Side-chain swaps in a minibinder against a Pseudomonas type III secretion protein

The target is a type III secretion protein from Pseudomonas.

Target sequence: MGPESFTAQLTQWLMGTEQDITLLEGDDAITLRRYPQCFLLCAQLTHQPPPTQSAMETWLRLGGASLAHFQGALSVEPSTGQLWLLQCAWQEANQAALFNQLESLLNQRDTWRSTAKRLAGTPPRLGPTPLRAQFY

Starting binder sequence: PPPISTEILPIAPGRPARVDLLRRGRRLSRYRVSALIDPEEGPLTVIYVRAGSPEDAVEQLRRRFEGVL

Structure prediction before any mutation:
């Protein structure tokens, strides 16, 4: 699905009355759901549950460390253990604002994936650097 | 490390939230708040916040998802 098709499908959904829409960016699911006062934005973060408690803790620490920079909340789907990023967007916002919020959520997804991959490849050290201390 | 303490508080009528105190601070403490916010048994949602009390921490999650809860 290309960028033009992505935007067109969202625009059509926004003008309609359907409860939700799920779009795919590659294999990554992006779901918007309509509520009386907001849209719930959901971006798939992982395709599999975290394989270890250590992997899960890495994701949780990203949530704590990035509080000021990103607005998406880490969520765990109970039936699968898959992780998602969730954000509520007020319906009074115009279409451009909604698309900007969604883009920011997807940027968060991509940044967190990249960061988690780097942390998985770098074991903890005694006396961590200031940058690594920010993430632990 | 395990949380310093854990409480269960309502985030909405009939909807519990778990509040974990992670680190005490002088005026604000760090909490981890988790709840099922989707009324159709959606995923467990987790945020980290600085708050003056467990009740304040729950309110911060509630405000983020007020339109869903």
């Amino acid at each position: 699905m290309g960028p033009e098709s992505f935007t067109a499908q969202l625009t059509q959904w926004l003008m309609g009355t359907e409860q939700d829409i799920t779009l795919l960016e590659g294999d990554d699911a992006i779901t918007l759901r309509r509520y009386p006062q907001c849209f719930l934005l959901c971006a798939q973060l992982t395709h599999q549950p975290p394989p270890t408690q250590s992997a899960m803790e890495t994701w949780l620490r990203l949530g704590g460390a990035s509080l000021a920079h990103f607005q998406g909340a880490l969520s765990v789907e109970p039936s699968t253990g898959q992780l998602w990023l969730l954000q509520c967007a007020w319906q009074e916002a115009n279409q451009a604002a909604l698309f900007n919020q969604l883009e920011s959520l997807l940027n968060q997804r991509d940044t967190w994936r990249s960061t988690a991959k780097r942390l998985a490849g770098t074991p903890p050290r005694l006396g961590p650097t200031p940058l690594r201390a920010q993430f632990y | 490390p395990p949380p310093i303490s854990t409480e269960i508080l309502p985030i909405a009528p009939g909807r519990p939230a778990r509040v974990d105190l992670l680190r005490r601070g002088r005026r604000l403490s760090r909490y981890r708040v988790s709840a099922l916010i989707d009324p159709e048994e959606g995923p467990l949602t987790v945020i980290y916040v600085r708050a003056g009390s467990p009740e304040d921490a729950v309110e911060q999650l509630r405000r983020r998802f007020e339109g869903v809860l």

The structures and binding effects described here are all predictions, not measurements.

1. Gly67Val ranks lower than the starting binder, which remains the parent sequence, the best design so far and the base for the next mutant. Gly67 sits in the binder's helix and grazes the target's Tyr35, Cys38 and Trp90. A branched valine may crowd this spot or suit the helix poorly, but the mutant has no reliable bound structure to check this against.

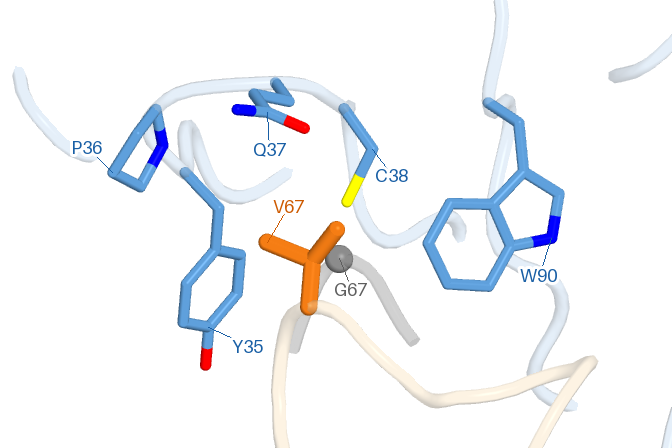
Gly67Val near target Tyr35, Cys38 and Trp90, with the old residue in gray, the new in orange and the target's residues in blue. Here and below, any dashes link polar atoms that lie close in one sampled model; the discussion ignores those that don't recur across predictions.

2. Ile47Val+Phe65Leu is predicted to weaken binding and is dropped. In the parent sequence, Ile47 on the fourth strand rests against target Ala73, while Phe65 reaches from the helix to target Leu40, Ala73, Leu86 and Gln87. Both swaps shrink a hydrophobic side chain and could leave this patch underfilled, though the new contacts are uncertain and neither swap can be blamed alone.

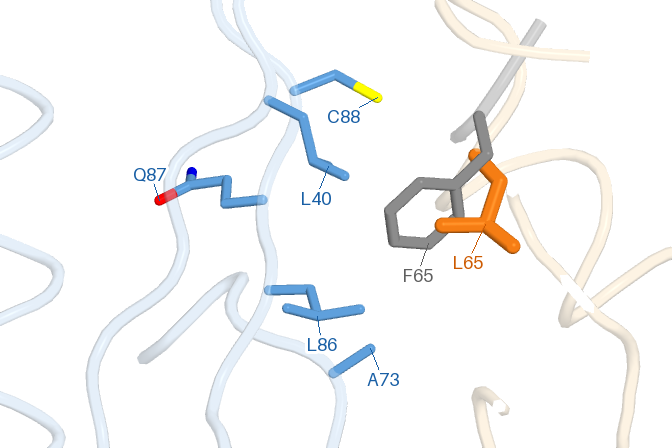
Phe65Leu among target Leu40, Ala73, Leu86, Gln87 and Cys88.

3. Val46Lys+Val68Leu is expected to hurt, so the parent sequence stays. Binder Val46 pairs its backbone with target Leu74, and Val68 in the helix lies against target Tyr35 and Leu40. The mutant cannot be placed with confidence. A charged lysine may be unwelcome beside the paired strands, but its effect cannot be separated from the leucine's.

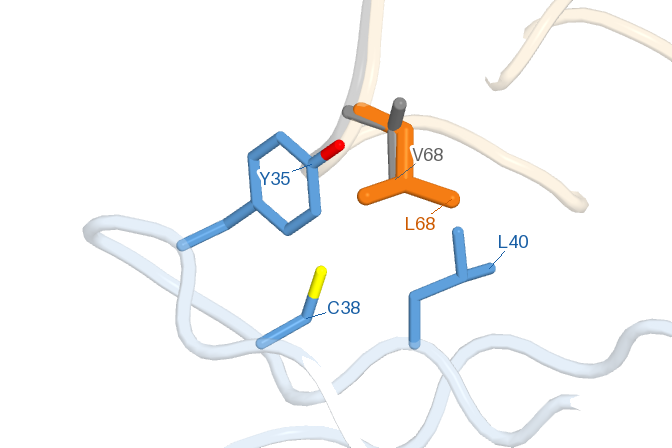
Val68Leu, overlaid on the parent sequence's pose, beside target Tyr35, Cys38 and Leu40.

4. Glu40Asp ranks about the same and is not kept. Glu40 lies in a binder loop and has no lasting contact with the target. Aspartate retains the charge on a shorter side chain, so there is presumably little to lose, although its placement is unresolved.

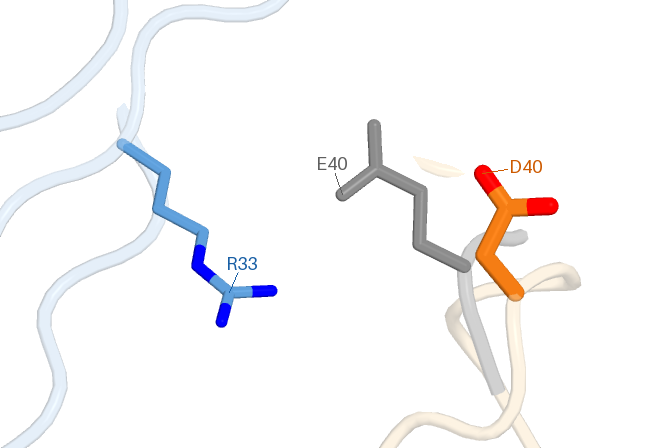
Glu40Asp near target Arg33.

5. Glu40Tyr leaves predicted binding essentially unchanged, and the parent sequence stands. Here the same loop position trades its charge for an aromatic ring, again without a dependable bound model. That such different replacements are tolerated suggests this side chain contributes little in the present design.

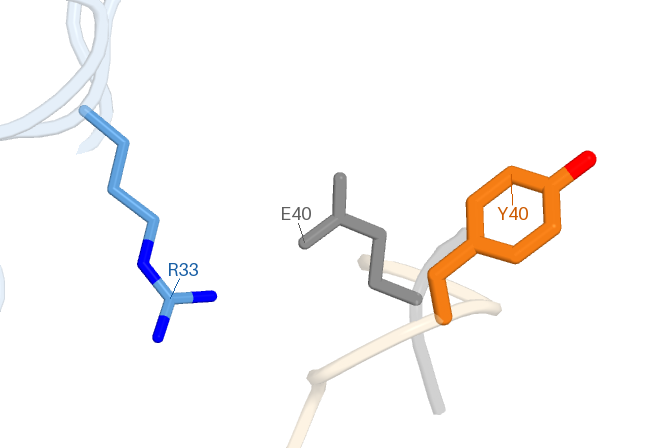
Glu40Tyr near target Arg33.

6. Val46Ile is predicted to strengthen binding and becomes the parent sequence. This strand residue keeps its backbone hydrogen bond to target Leu74 and now also reaches target Leu60. Isoleucine has the same strand-friendly branching as valine with an extra carbon, which probably adds hydrophobic packing without disturbing the pairing.

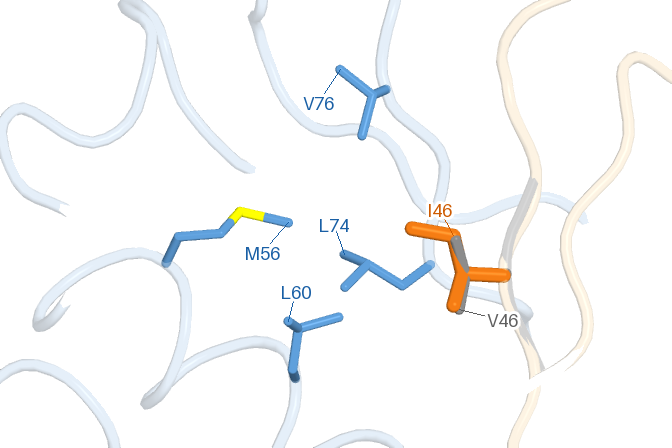
Val46Ile with target Met56, Leu60, Leu74 and Val76.

7. Asp38Asn+Val68Glu ranks far lower and is discarded. In the parent sequence, loop residue Asp38 forms a salt bridge with target Arg33 and a hydrogen bond with target Tyr35, while Val68 covers target Tyr35 and Leu40. Asparagine cannot form that salt bridge, and glutamate brings charge to a largely nonpolar patch. Either could be costly, and no trustworthy structure emerges to decide between them.

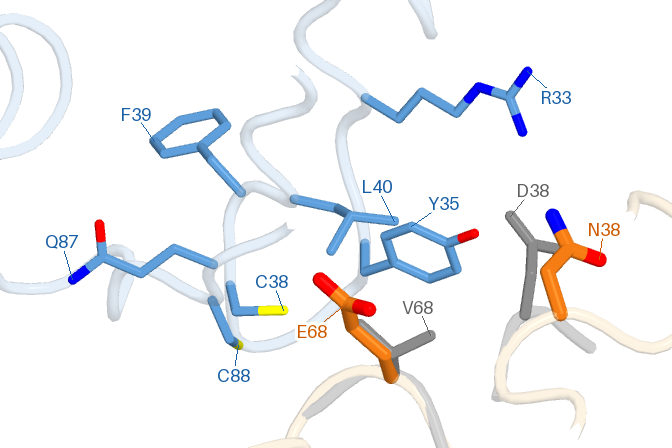
Asp38Asn+Val68Glu, overlaid on the parent sequence's pose, near target Arg33, Tyr35, Cys38 and Leu40.

8. Arg32Lys+Pro43Thr is expected to reduce affinity sharply and is set aside. Arg32, on the binder's third strand, only brushes target Leu60, whereas Pro43 in the loop sits against target Ser75 and Leu86. Lysine preserves the charge, while threonine gives up proline's rigidity and adds polarity. A loosened loop is one possible cause, but the swaps come together and their contacts are unknown.

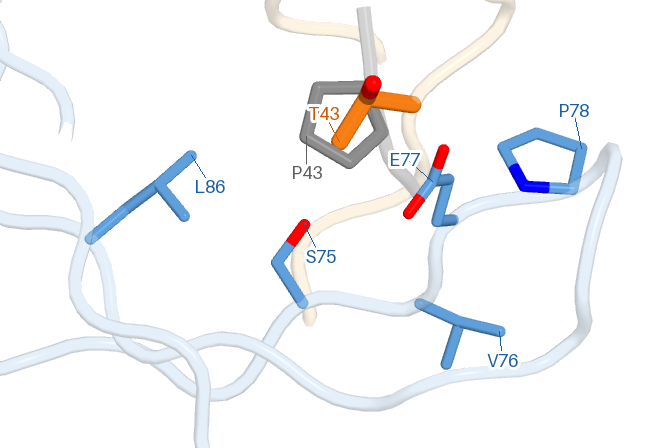
Pro43Thr beside target Ser75, Val76, Glu77, Pro78 and Leu86.

9. Ile37Arg+Asp38Asn is predicted to weaken binding greatly, leaving the parent sequence in place. Binder Ile37 lightly touches target Leu86, and its neighbor Asp38 pairs with target Arg33. Together the swaps make the loop more positive near that arginine, which might disfavor docking. With no reliable model of the complex, this remains a guess.

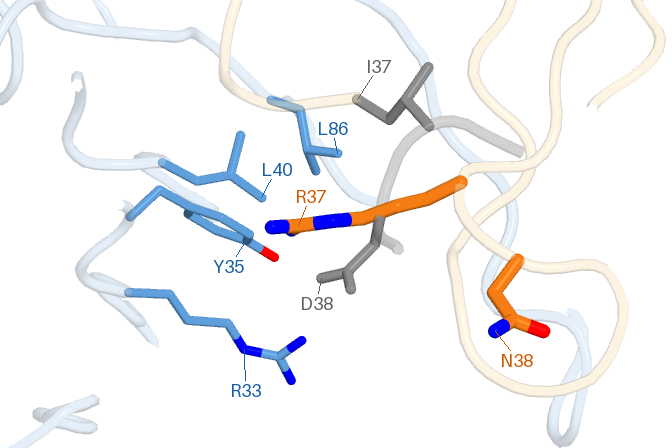
Ile37Arg+Asp38Asn, overlaid on the parent sequence's pose, with target Arg33, Tyr35, Leu40 and Leu86.

10. Glu66Asp ranks lower and is not carried forward. Glu66 in the binder's helix leans on target Trp90. Aspartate has the same charge but less reach and a weaker preference for helices, so it may lose that contact or unsettle the helix. Its own position against the target is uncertain.

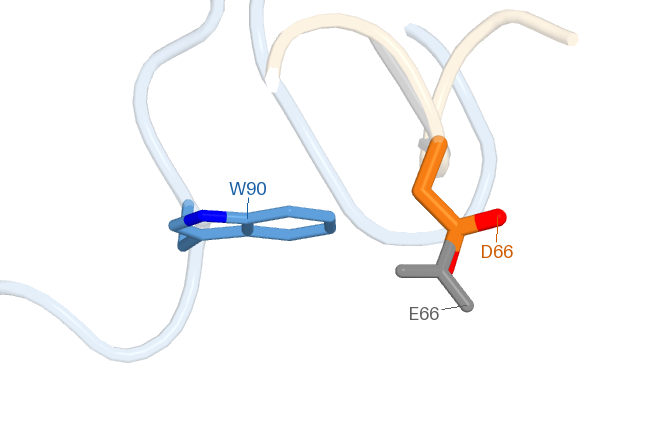
Glu66Asp next to target Trp90.

11. Tyr48Leu is expected to hurt, so tyrosine stays. From the binder's fourth strand, the ring lies across target Leu60, Gly63 and Gly64. Leucine touches target Leu60 and Arg61 instead, and binder Arg30 loses its hydrogen bond to the backbone of target Gly64. Glycines leave a flat surface that a ring probably covers better than a branched side chain does.

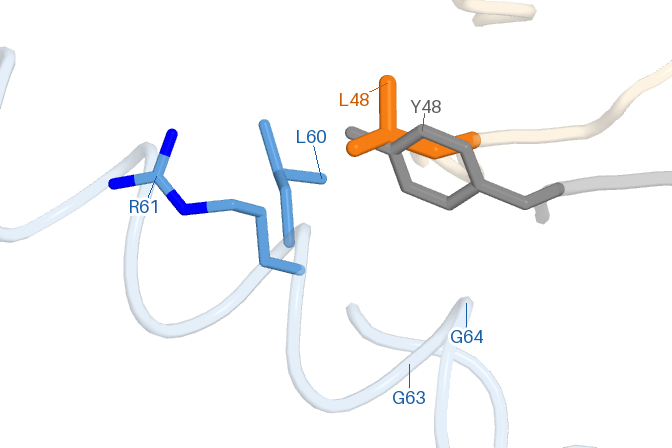
Tyr48Leu with target Leu60, Arg61, Gly63 and Gly64.

12. Pro43Phe ranks far higher and becomes the parent sequence. Proline at this binder loop position contacts target Ser75 and Leu86. Phenylalanine keeps both and extends to target Glu77 and Trp84. The large ring likely buries a stretch of the target's sheet that proline leaves uncovered, and the result suggests that proline's rigidity is not required here.

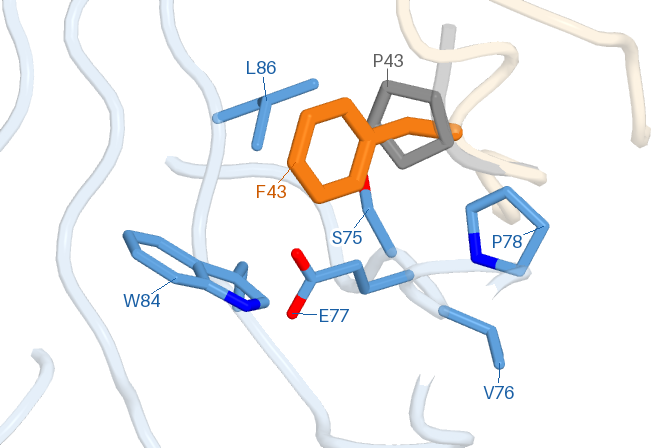
Pro43Phe among target Ser75, Glu77, Trp84 and Leu86.

13. Arg64Val is expected to reduce affinity and is dropped. In the parent sequence, this helix residue makes only glancing contact with target Gln71, Ala73 and Cys88, while valine settles against target Leu67. The contacts do not readily explain the loss, though valine's poorer fit to helices may play a part.

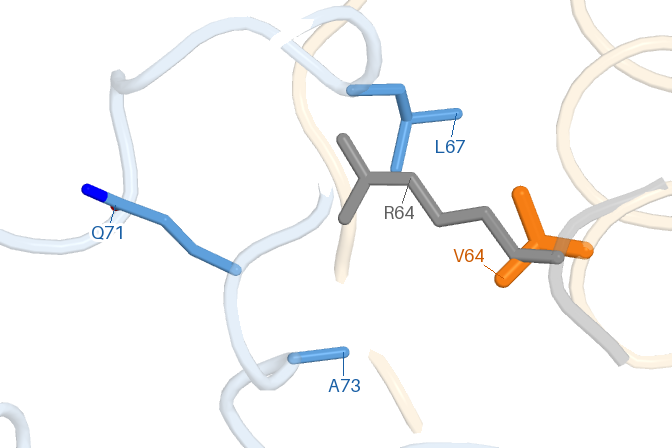
Arg64Val near target Leu67, Gln71 and Ala73.

14. Asp38Ile+Phe65Trp is predicted to weaken binding, and neither swap is kept. Isoleucine trades the polar links to target Arg33 and Tyr35 for contact with target Leu40. Tryptophan holds on to target Ala73, Leu86 and Gln87 but exchanges Leu40 for Cys88. Elsewhere, binder Phe43 shifts from target Leu86 toward Val76 and Pro78, and binder Tyr48 and Val68 lose target Leu60 and Leu40, respectively. Although binder Glu40 gains a hydrogen bond to target Tyr35, the pair seems to disturb packing across the interface.

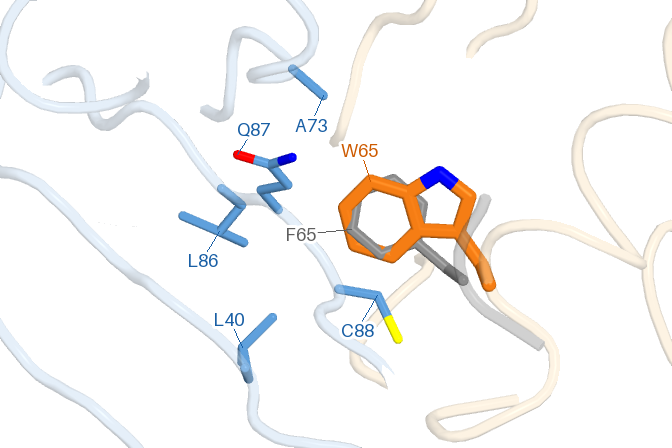
Phe65Trp among target Leu40, Ala73, Leu86, Gln87 and Cys88.

15. Asp38Lys+Val68Leu ranks about level with the parent sequence, which is retained. Lysine gives up the bonds to target Arg33 and Tyr35 and lies against Leu40. Leucine keeps valine's partners, target Tyr35 and Leu40, and adds Cys38 and Cys88. Binder Phe43 also reaches target Pro78, binder Phe65 reaches target Cys88, and binder Tyr48 hydrogen-bonds to the backbone of target Leu60. These gains may offset the lost salt bridge, which appears dispensable in this combination.

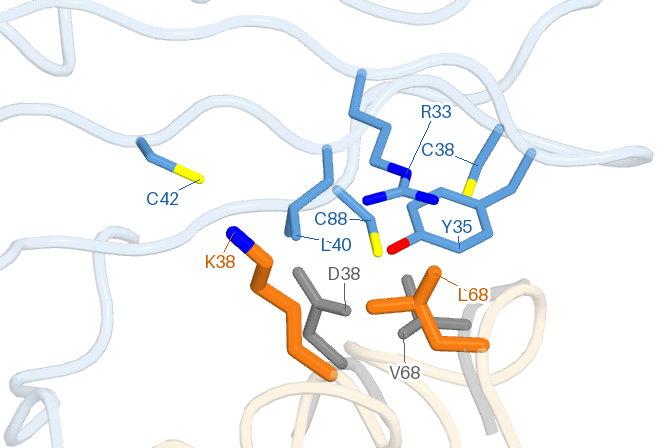
Asp38Lys+Val68Leu with target Arg33, Tyr35, Cys38, Leu40 and Cys88.

16. Ile46Pro+Gly67Pro is expected to hurt badly and is discarded. Binder Ile46 touches target Leu60 and pairs with the backbone of target Leu74, while Gly67 skims target Tyr35, Cys38 and Trp90. Proline has no backbone amide hydrogen and tends to disrupt both strands and helices. Either swap could therefore do the damage, and the mutant yields no convincing bound arrangement.

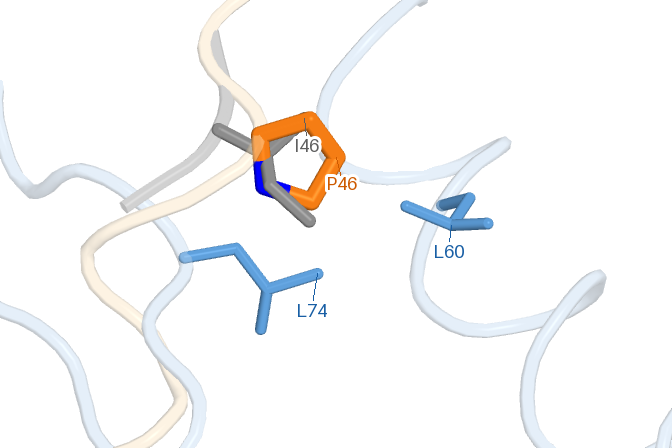
Ile46Pro, overlaid on the parent sequence's pose, beside target Leu60 and Leu74.

17. Phe65Asn is predicted to weaken binding severely, so phenylalanine stays. Its ring spans target Leu40, Ala73, Leu86 and Gln87, a mostly hydrophobic patch that a small polar amide would cover poorly. The mutant's contacts cannot be assigned, but this lone swap points to binder Phe65 as an anchor.

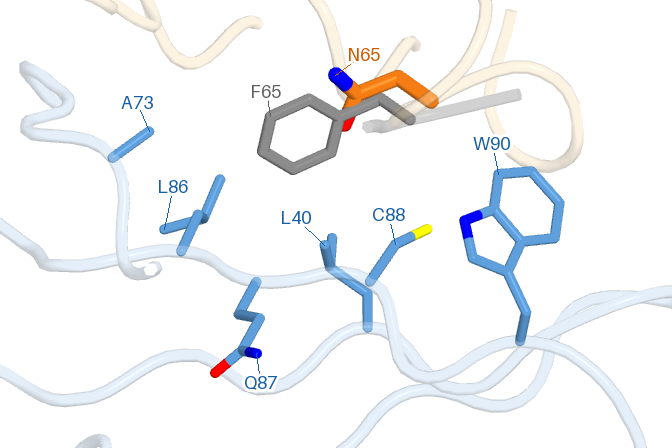
Phe65Asn with target Leu40, Ala73, Leu86, Gln87, Cys88 and Trp90.

18. Gly42Thr+Tyr48Glu is expected to enhance affinity and becomes the parent sequence. Binder Gly42 only skirts target Val76 and Pro78, whereas threonine in this loop rests against target Arg33 and hydrogen-bonds to it. Glu48 keeps target Leu60, loses Gly63 and Gly64, and sits near the like-charged target Glu57. Meanwhile, binder Arg32 forms a salt bridge with that Glu57 and presses on Leu60, and binder Glu40 gains a hydrogen bond to target Gln19. Binder Asp38, Phe43 and Ile47 lose their respective links to target Tyr35, Glu77 and Ala73. The new contacts apparently outweigh the losses and any repulsion, but neither swap can take the credit alone.

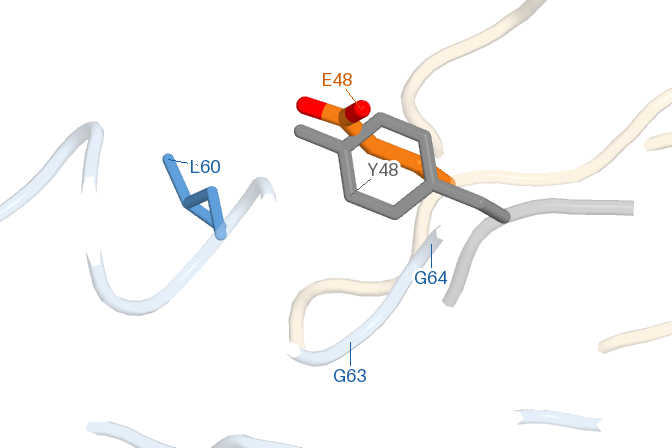
Tyr48Glu beside target Leu60, Gly63 and Gly64.

19. Thr45Val makes little difference to predicted binding and is not adopted. Thr45, on the binder's fourth strand, hydrogen-bonds to target Ser75. The similarly shaped valine simply rests against that serine, while binder Phe43 loses touch with it. Shape may matter more here than the hydroxyl group does.

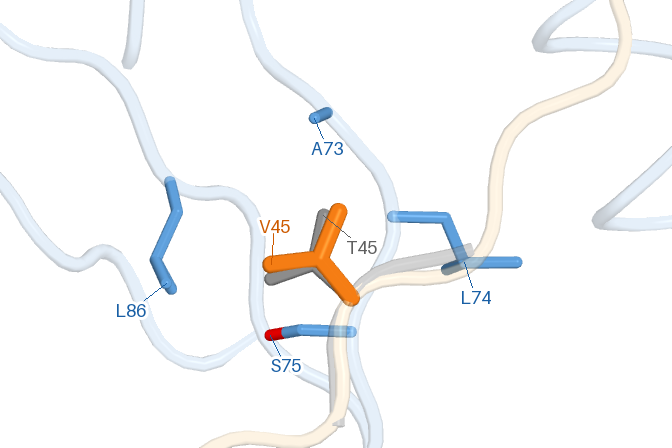
Thr45Val with target Ala73, Leu74, Ser75 and Leu86.

The best design overall carries Gly42Thr+Pro43Phe+Val46Ile+Tyr48Glu. It ranks far higher than the starting binder, and its interface is predicted with confidence.

Final binder sequence: PPPISTEILPIAPGRPARVDLLRRGRRLSRYRVSALIDPEETFLTIIEVRAGSPEDAVEQLRRRFEGVL

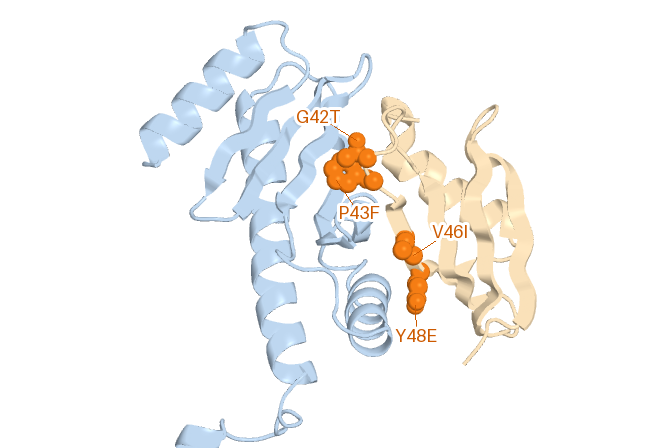
The whole final complex, with the target in pale blue, the binder in pale orange and the side chains that differ from the start as orange spheres.

Against this target, the predictions favor a paired strand flanked by aromatic anchors. Binder positions 44 and 46 need a backbone that can hydrogen-bond to target Val76 and Leu74, with isoleucine at 46 also reaching target Leu60. Phenylalanine at binder position 43 covers target Cys42, Ser75, Trp84 and Leu86, and phenylalanine at 65 covers target Leu40, Ala73, Leu86 and Gln87. A nonpolar residue at binder position 68 suits target Tyr35 and Leu40.

Around this core, the favored design places binder Asp38, Glu40 and Thr42 against target Arg33, and binder Arg32 against target Glu57. These polar contacts seem to allow some trading, since Asp38 can be lost when packing grows elsewhere. At binder position 48, tyrosine is preferred to leucine, and glutamate is supported only alongside Thr42. Position 45 accepts threonine or valine.

The predictions argue against a small polar residue at binder position 65, valine at 64 or 67, and aspartate at 66. With less certainty, because the evidence comes from paired swaps, they also discourage charge at 46 or 68, leucine or tryptophan at 65, threonine at 43, asparagine at 38, and proline in the pairing strand or the helix.